Our target is the DUF1579 domain-containing protein from an Acidobacteriota bacterium, and the binder is a 77-residue miniprotein. Everything I say about structure or binding comes from computation; nothing here has been measured at the bench.

Here is the target's sequence: MRAIVTTLLFASIAVPAAGQQAGTPDRWSAFEFFIGAWTSEETATFGDGSGERTYELVLQDRYLLGRNRSVFPPQDGLPDGDDHEDWTVVSYDNDRGTYVLRQFNSEGFVNTFVLDETSTPPGRMVFVLEASENARSTRATLTVTRTDARSFEEVFDLTLPGATNSITIRGRWTRAAP

And here is the binder we start from: GSKIIIIDLDEKTGETVEVEISEDGNVATAKIPMSSPFNMGKLFRLMDKLEERFPDHTVTASLDDDNNLVVKAIKEQ

Modelled complex:
Amino acid sequence: MRAIVTTLLFASIAVPAAGQQAGTPDRWSAFEFFIGAWTSEETATFGDGSGERTYELVLQDRYLLGRNRSVFPPQDGLPDGDDHEDWTVVSYDNDRGTYVLRQFNSEGFVNTFVLDETSTPPGRMVFVLEASENARSTRATLTVTRTDARSFEEVFDLTLPGATNSITIRGRWTRAAP
Amino acid sequence: GSKIIIIDLDEKTGETVEVEISEDGNVATAKIPMSSPFNMGKLFRLMDKLEERFPDHTVTASLDDDNNLVVKAIKEQ
């Protein structure tokens, strides 16, 4: 009969100090400028209008939610006017390595845009239409340009199917007064 | 000469649109007032209706000088 003595090593379990590692870049830092409430003057191919919009981070800061209303009163180029609402959700798609913007429109269609990183210098973002639900495929871009500390310009440009021209909405957005 | 037909654009509202058909039948044209790019449903319904009515034609859309959305169905040689 032979007894084997095994020496146990006792490792002290230290609770790590709260780690101070180099921070991962804030995924939403490029969008923090937009958070809050905004009003606009809008100029379009079909006439003039105005808008109200808010942006906020939602669902544990995983998405940026935009709520928009744009109103174009009846006018020569738009005899019935337009009272439009949309919700916009921006997410980061890990497989694409970029941001995806989905716009849910009161008219019942959904647009999916993808950020074009190659066209995105500091202060400017270009989202390119990739797909639509309940709408025909076409080409469209949404270009957002920061113009100063309290304002940005947004240009929506839609190319009609088979067309020699397009429809454009240009908005000048100003942060709502506190 | 050319002839005009009426197509039901929206069965719920009863809205219709006039379609002008060229003498040889090769071009059908309809116009609707401009709408915002966020409300293109009427345009897309019109294009669908023209494709159903003219299955051998190619349907396109454009904007004319009077700010009308012009939809054409064209039969190519």

Look first at how the starting design sits. Its loop from Met34 to Asn39 lies over a largely nonpolar patch of the target, with Phe46, Leu158, Ile167 and Ile169, and with the charged residues Asp82 and Glu107 close by. The binder's first helix follows, placing Met40 near Leu158 and Ile167, Phe44 by Ala135 and Arg136, and both Asp48 and Glu51 in salt bridges with target Arg136. Its fourth and fifth strands meet the target loop from Leu160 to Asn165. Each round makes one or more substitutions in the working design, and they carry forward only if the predicted binding improves.

Round one is on the helix: D48L and E51Q. Both original side chains form salt bridges with target Arg136. The variant is a poorer predicted binder, so the working design stands. The model gives no trustworthy placement for Leu48 or Gln51. Neither carries a negative charge, and losing both partners for Arg136 is the likely reason.

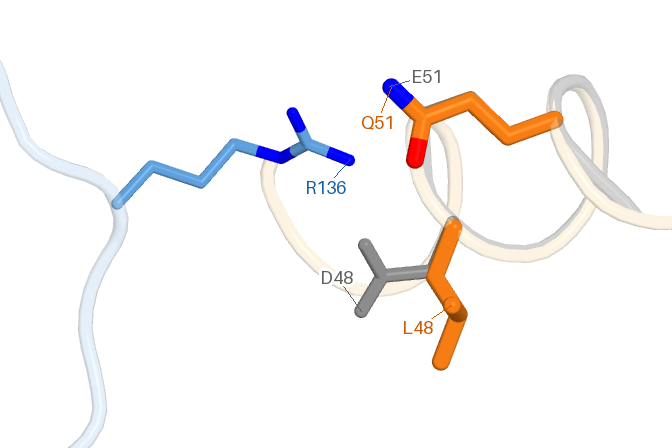
D48L and E51Q beside target Arg136, with the variant laid onto the earlier design's pose; old side chains are gray, new ones orange and the target's residues blue. These views use one predicted model apiece and draw its polar contacts as dashes; the text follows the consensus of the predictions, so the two can differ.

Round two stays on the helix with F44L and E51K. Phe44 rests against the target's Ala135 and Arg136, and Glu51 pairs with that same arginine. Again we get a poorer predicted binder, and the start is kept. The new contacts can't be read reliably, but Lys51 would bring positive charge towards a positive Arg136, which probably hurts.

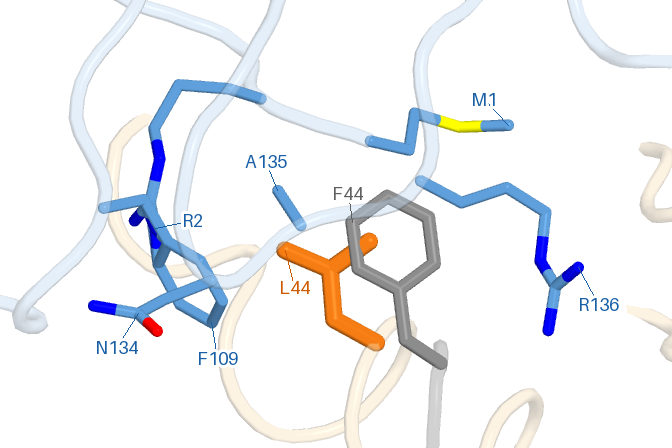
F44L, with target residues including Phe109, Ala135 and Arg136.

In round three the substitutions are S36E, in the loop, and L69M, on the fifth strand. Ser36 touches target Phe46 and hydrogen-bonds to Asp82, while Leu69 sits against Leu160. This pair, too, is a poorer predicted binder and is dropped. No dependable pose emerges, though a negative Glu36 near a negative Asp82 suggests repulsion.

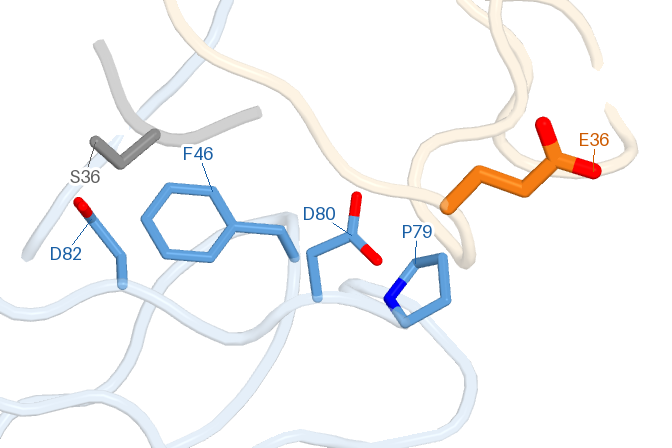
S36E near target Phe46, Pro79, Asp80 and Asp82, with the variant laid onto the earlier design's pose.

Round four combines N39F, T60Y and N67G. Asn39 lies against target Glu107, Thr60 against Gly162, and Asn67 only grazes Thr45. The triple comes out as a poorer predicted binder; nothing carries forward. The interface can't be placed with confidence, and the contacts don't tell us which of the three is to blame.

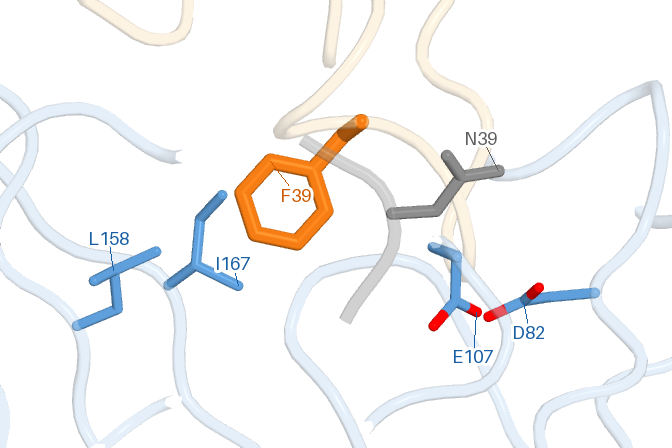
N39F near target Asp82, Glu107, Leu158 and Ile167, with the variant laid onto the earlier design's pose.

For round five, N39F returns alongside F38K. Phe38 covers target His84 and Ile169; Asn39 still neighbours Glu107. Predicted binding is poorer once more, and the working design is unchanged. Lysine might have found a partner among the nearby acids, but the model shows no reliable contact, so the cause stays open.

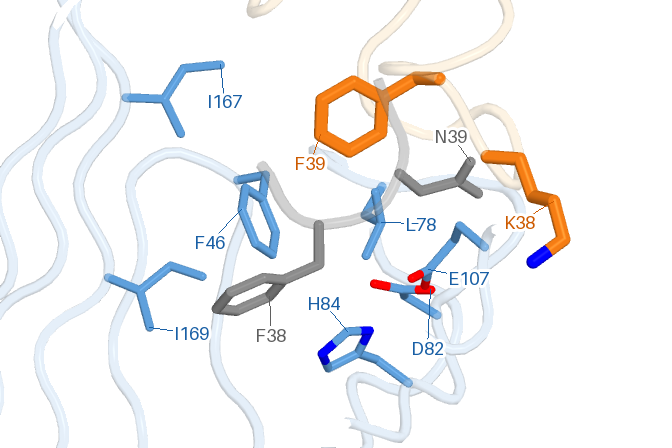
F38K and N39F among target residues including Asp82, His84, Glu107 and Ile169, with the variant laid onto the earlier design's pose.

Round six changes three nonpolar residues: P37F, F44V and L69V. Pro37 touches a whole cluster on the target, Phe46, Phe156, Leu158, Ile167 and Ile169. Phe44 meets Ala135 and Arg136, and Leu69 meets Leu160. The result is a poorer predicted binder, so we go back. With no clear pose, we can only infer that the smaller valines cover less of the target.

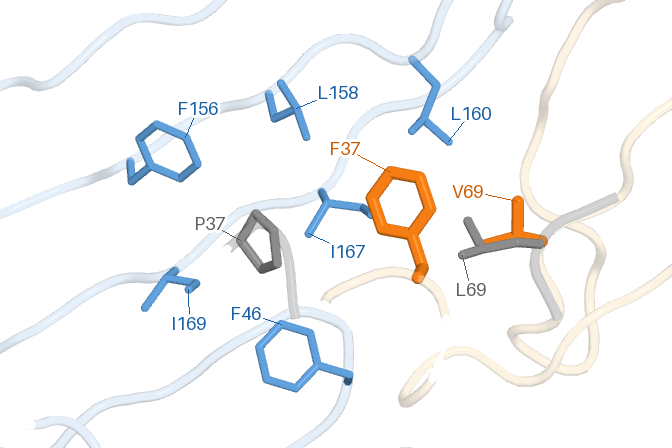
P37F and L69V near target residues including Phe46, Leu158, Leu160 and Ile169, with the variant laid onto the earlier design's pose.

Round seven tries M40L, D48N and N67G. Met40 sits on target Leu158 and Ile167, Asp48 holds its salt bridge to Arg136, and Asn67 hardly reaches Thr45. This is another poorer predicted binder, and it is set aside. The new side chains have no settled positions. Asparagine is close to aspartate in size but uncharged, so a lost salt bridge probably contributes.

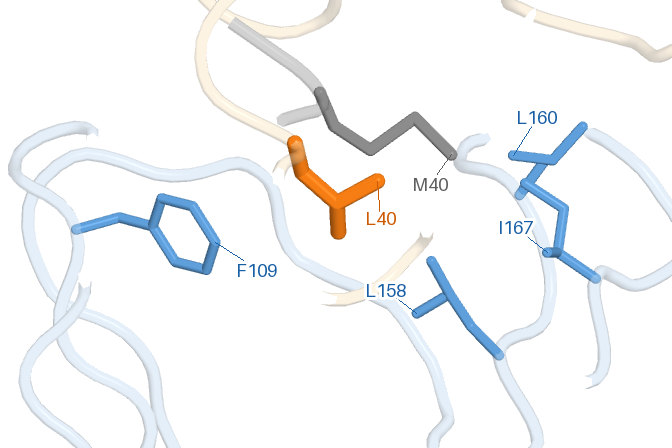
M40L near target Phe109, Leu158, Leu160 and Ile167.

Round eight cuts two side chains down to alanine, F38A and E51A. Phe38 covers His84 and Ile169 of the target, and Glu51 pairs with Arg136. The trimmed design is a poorer predicted binder and goes no further. Its contacts are uncertain, but alanine offers neither the aromatic surface nor the charge, and either loss could matter.

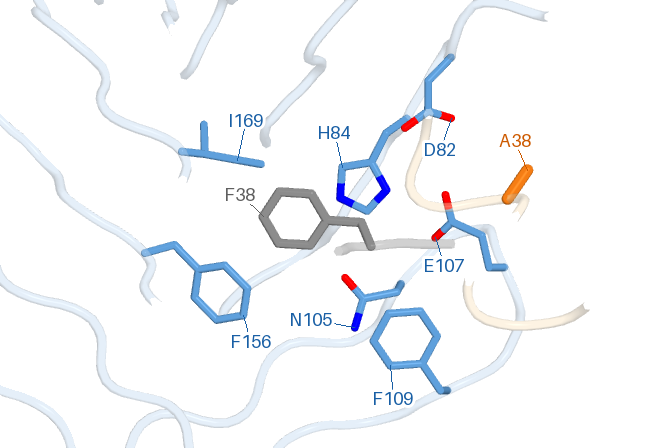
F38A near target residues including Asp82, His84, Glu107 and Ile169, with the variant laid onto the earlier design's pose.

Round nine puts polar residues at two nonpolar positions, F38Q and L69T. Once more Phe38 starts on His84 and Ile169, and Leu69 on Leu160. This time the variant is about as good a predicted binder as the working design, which we keep. Gln38 now touches Asp82, with a hydrogen bond to it from the binder's backbone, while Thr69 scarcely meets Leu160. Pro37 gains Asp82 and His84 but loses Phe156 and Ile169. Perhaps the new polar contacts offset the lost nonpolar ones.

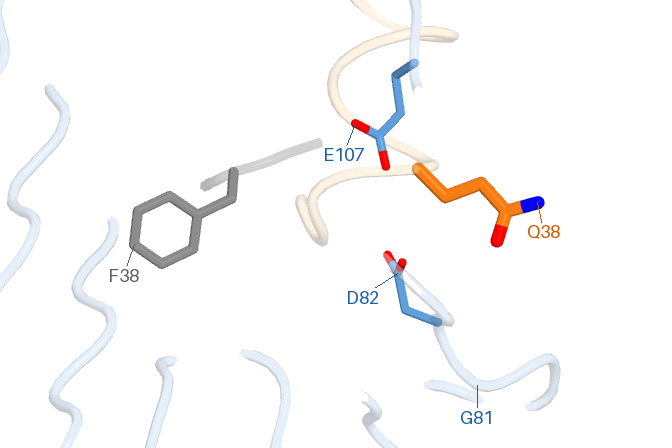
F38Q near target Gly81, Asp82 and Glu107, with the old binder laid onto the new pose.

Round ten pairs L43F, on the helix, with L63R, on the fourth strand. Leu43 just brushes target Leu160, and Leu63 makes a backbone hydrogen bond to Asn165. The variant is a much poorer predicted binder, and the start remains in place. The model loses a reliable pose. A backbone hydrogen bond doesn't depend directly on the side chain, so the listed contacts don't explain the size of the drop.

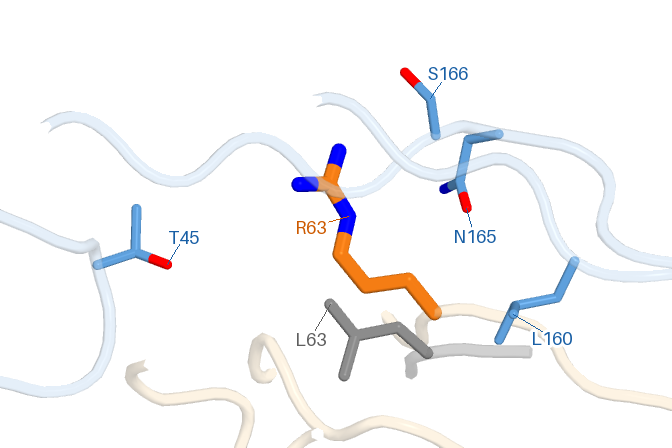
L63R near target Thr45, Leu160, Asn165 and Ser166.

Round eleven is gentler on paper: S35N and L63I. Ser35 has only slight contact with target Phe46, Leu78 and Ile167, and Leu63 again offers its backbone to Asn165. Even so, it is a poorer predicted binder, and both substitutions are discarded. The new contacts are unresolved, and nothing in the old ones accounts for the result.

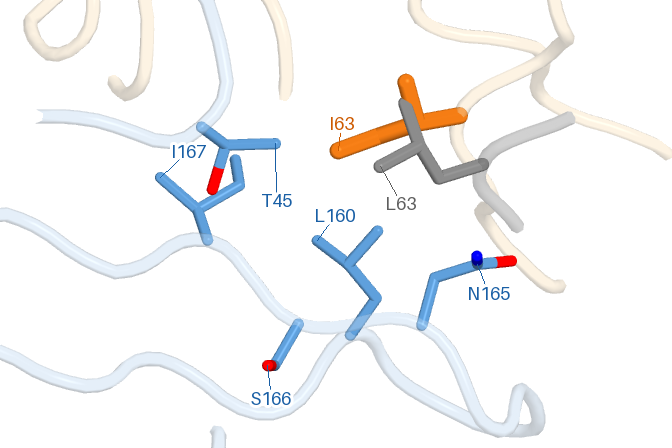
L63I near target Thr45, Leu160, Asn165, Ser166 and Ile167.

Round twelve takes P37E and M40F. Pro37 sits in that nonpolar cluster around Phe46 and Ile167, and Met40 on Leu158 and Ile167. The pair makes a poorer predicted binder, so neither is kept. No firm pose appears, but a charged Glu37 is likely to be unwelcome among so many nonpolar side chains. Phe40 can't be judged from this pairing.

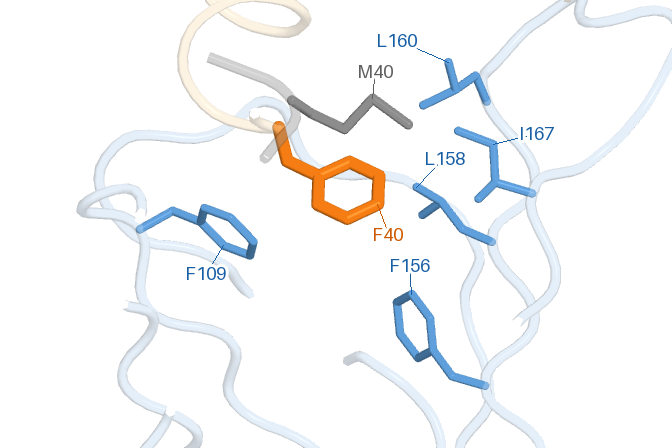
M40F near target Phe109, Phe156, Leu158, Leu160 and Ile167.

Round thirteen joins M34F, in the loop, with S62E, on the fourth strand. Met34 touches target Phe46 and Ile167; Ser62 barely meets Leu160 and Asn165. The variant is a better predicted binder and becomes the working design. Phe34 stays on Phe46, while Glu62 reaches Ala163, Thr164 and Asn165, hydrogen-bonding to the last two. A longer, polar side chain probably suits this loop, though the two substitutions aren't separated.

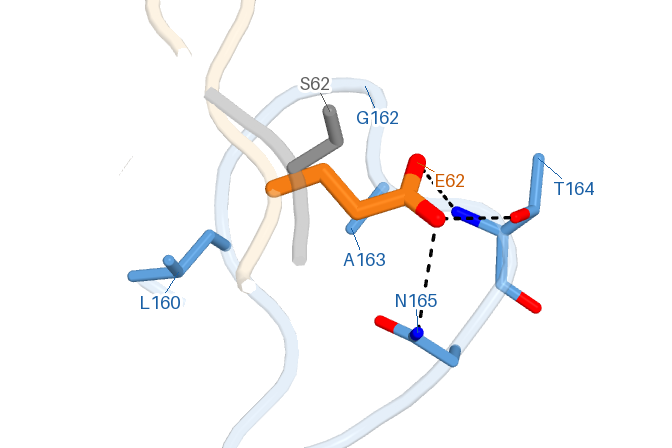
S62E near target Leu160, Gly162, Ala163, Thr164 and Asn165.

Round fourteen builds on that design with F38H, E51A and T60Y. Phe38 now touches target His84, Glu107 and Ile169, Glu51 holds Arg136, and Thr60 lies on Gly162. Predicted binding is much poorer, and we return to the round-thirteen design. The new pose is unreliable; losing Glu51's charge opposite Arg136 may be part of the cause.

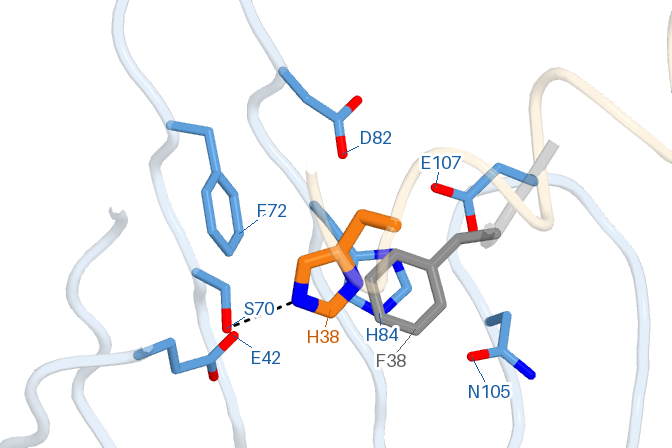
F38H near target residues including Phe72, Asp82, His84 and Glu107.

Round fifteen goes back to the helix for M47Q and E51K. Met47 sits against Arg136 and Pro161 of the target, and Glu51 still pairs with Arg136. Together they give a much poorer predicted binder, so the working design holds. No contact can be trusted here, but lysine facing arginine again suggests charge repulsion.

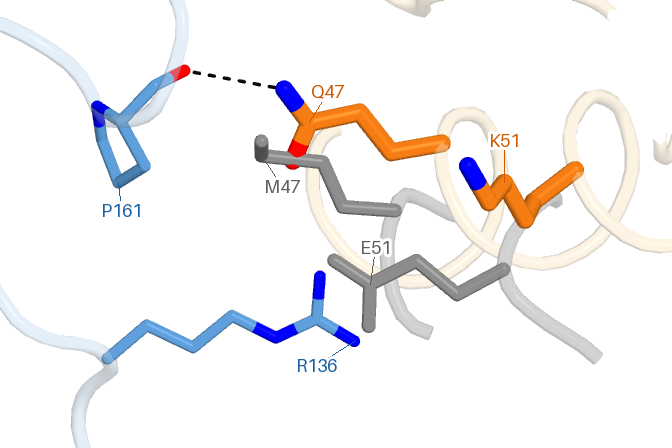
M47Q and E51K near target Arg136 and Pro161.

Round sixteen brings S35R together with a second try at M40F. In the working design Ser35 only skims target Leu78, Gly81 and Asp82, and Met40 has weak contact with Leu158, Leu160 and Ile167. The variant is a much better predicted binder, and both substitutions carry forward. Arg35 forms a salt bridge with Asp80, and Phe40 settles on Leu158 and Ile167. Opposite charge and a larger nonpolar surface are the likely gains, in shares we can't divide.

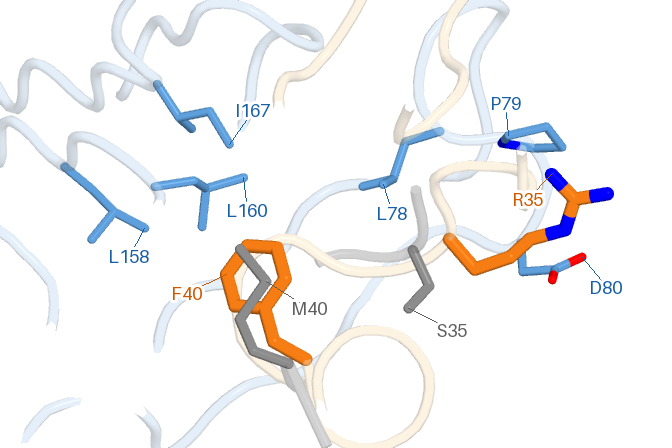
S35R and M40F near target Leu78, Pro79, Asp80, Leu158, Leu160 and Ile167.

Round seventeen combines G41S, N67F and L69F. Gly41 has no steady target contact, Asn67 touches Gly77 and hydrogen-bonds to its backbone, and Leu69 barely reaches Leu160. This is a better predicted binder, and it replaces the working design. Phe67 covers Phe46 and Gly77, Phe69 covers Leu160 and Ile167, and Ser41 still touches nothing steadily. The added aromatic surface probably outweighs the lost hydrogen bond.

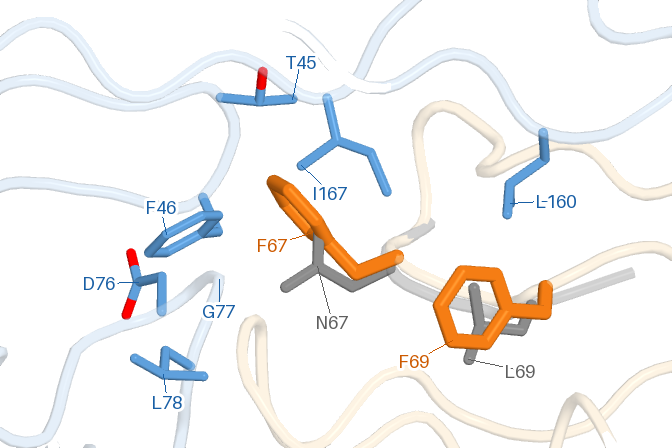
N67F and L69F near target residues including Phe46, Gly77, Leu160 and Ile167.

That round-seventeen design is the best of the series, and a much better predicted binder than the start. In its final predicted interface, Arg35 rests on Pro79, and the salt bridge to Asp80 is no longer listed.

The best design reads: GSKIIIIDLDEKTGETVEVEISEDGNVATAKIPFRSPFNFSKLFRLMDKLEERFPDHTVTAELDDDFNFVVKAIKEQ

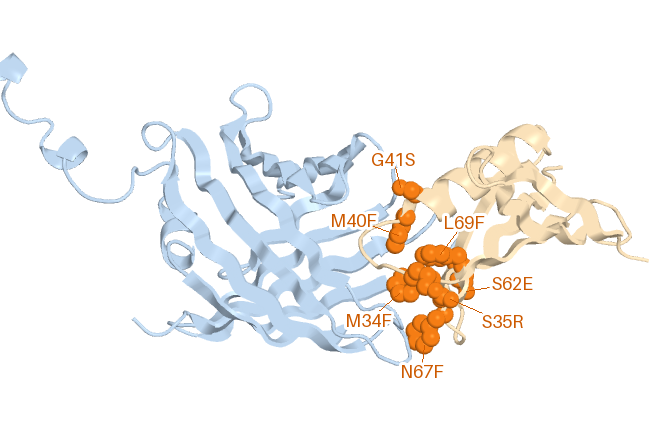
The whole final complex, with the target in pale blue, the binder in pale orange, and the side chains that differ from the start as orange spheres.

So what does this target want from a binder? The predictions favor broad nonpolar cover over Phe46, Leu158, Leu160 and Ile167, here from Phe34, Pro37, Phe40, Phe67 and Phe69. Size alone isn't enough: P37F and N39F appear only in poorer sets, and M40F did well only in the company of S35R. At position 38, phenylalanine is the safest choice; lysine, alanine and histidine all sit in poorer combinations, and glutamine merely holds level. Phe44 looks worth keeping too, since both smaller replacements came in sets that lost ground.

Opposite Arg136, keep the negative charges of Asp48 and Glu51. Every set that removed either one is a poorer predicted binder, although other substitutions always came along. Near Asp80 and Asp82, favor a positive residue at 35 and the small, polar Ser36, and be wary of adding negative charge. Along the loop from Ala163 to Asn165, a glutamate at 62 looks useful, while Leu63 is best left alone. No substitution was ever tested by itself, so treat each of these as a well-founded lean, not a rule.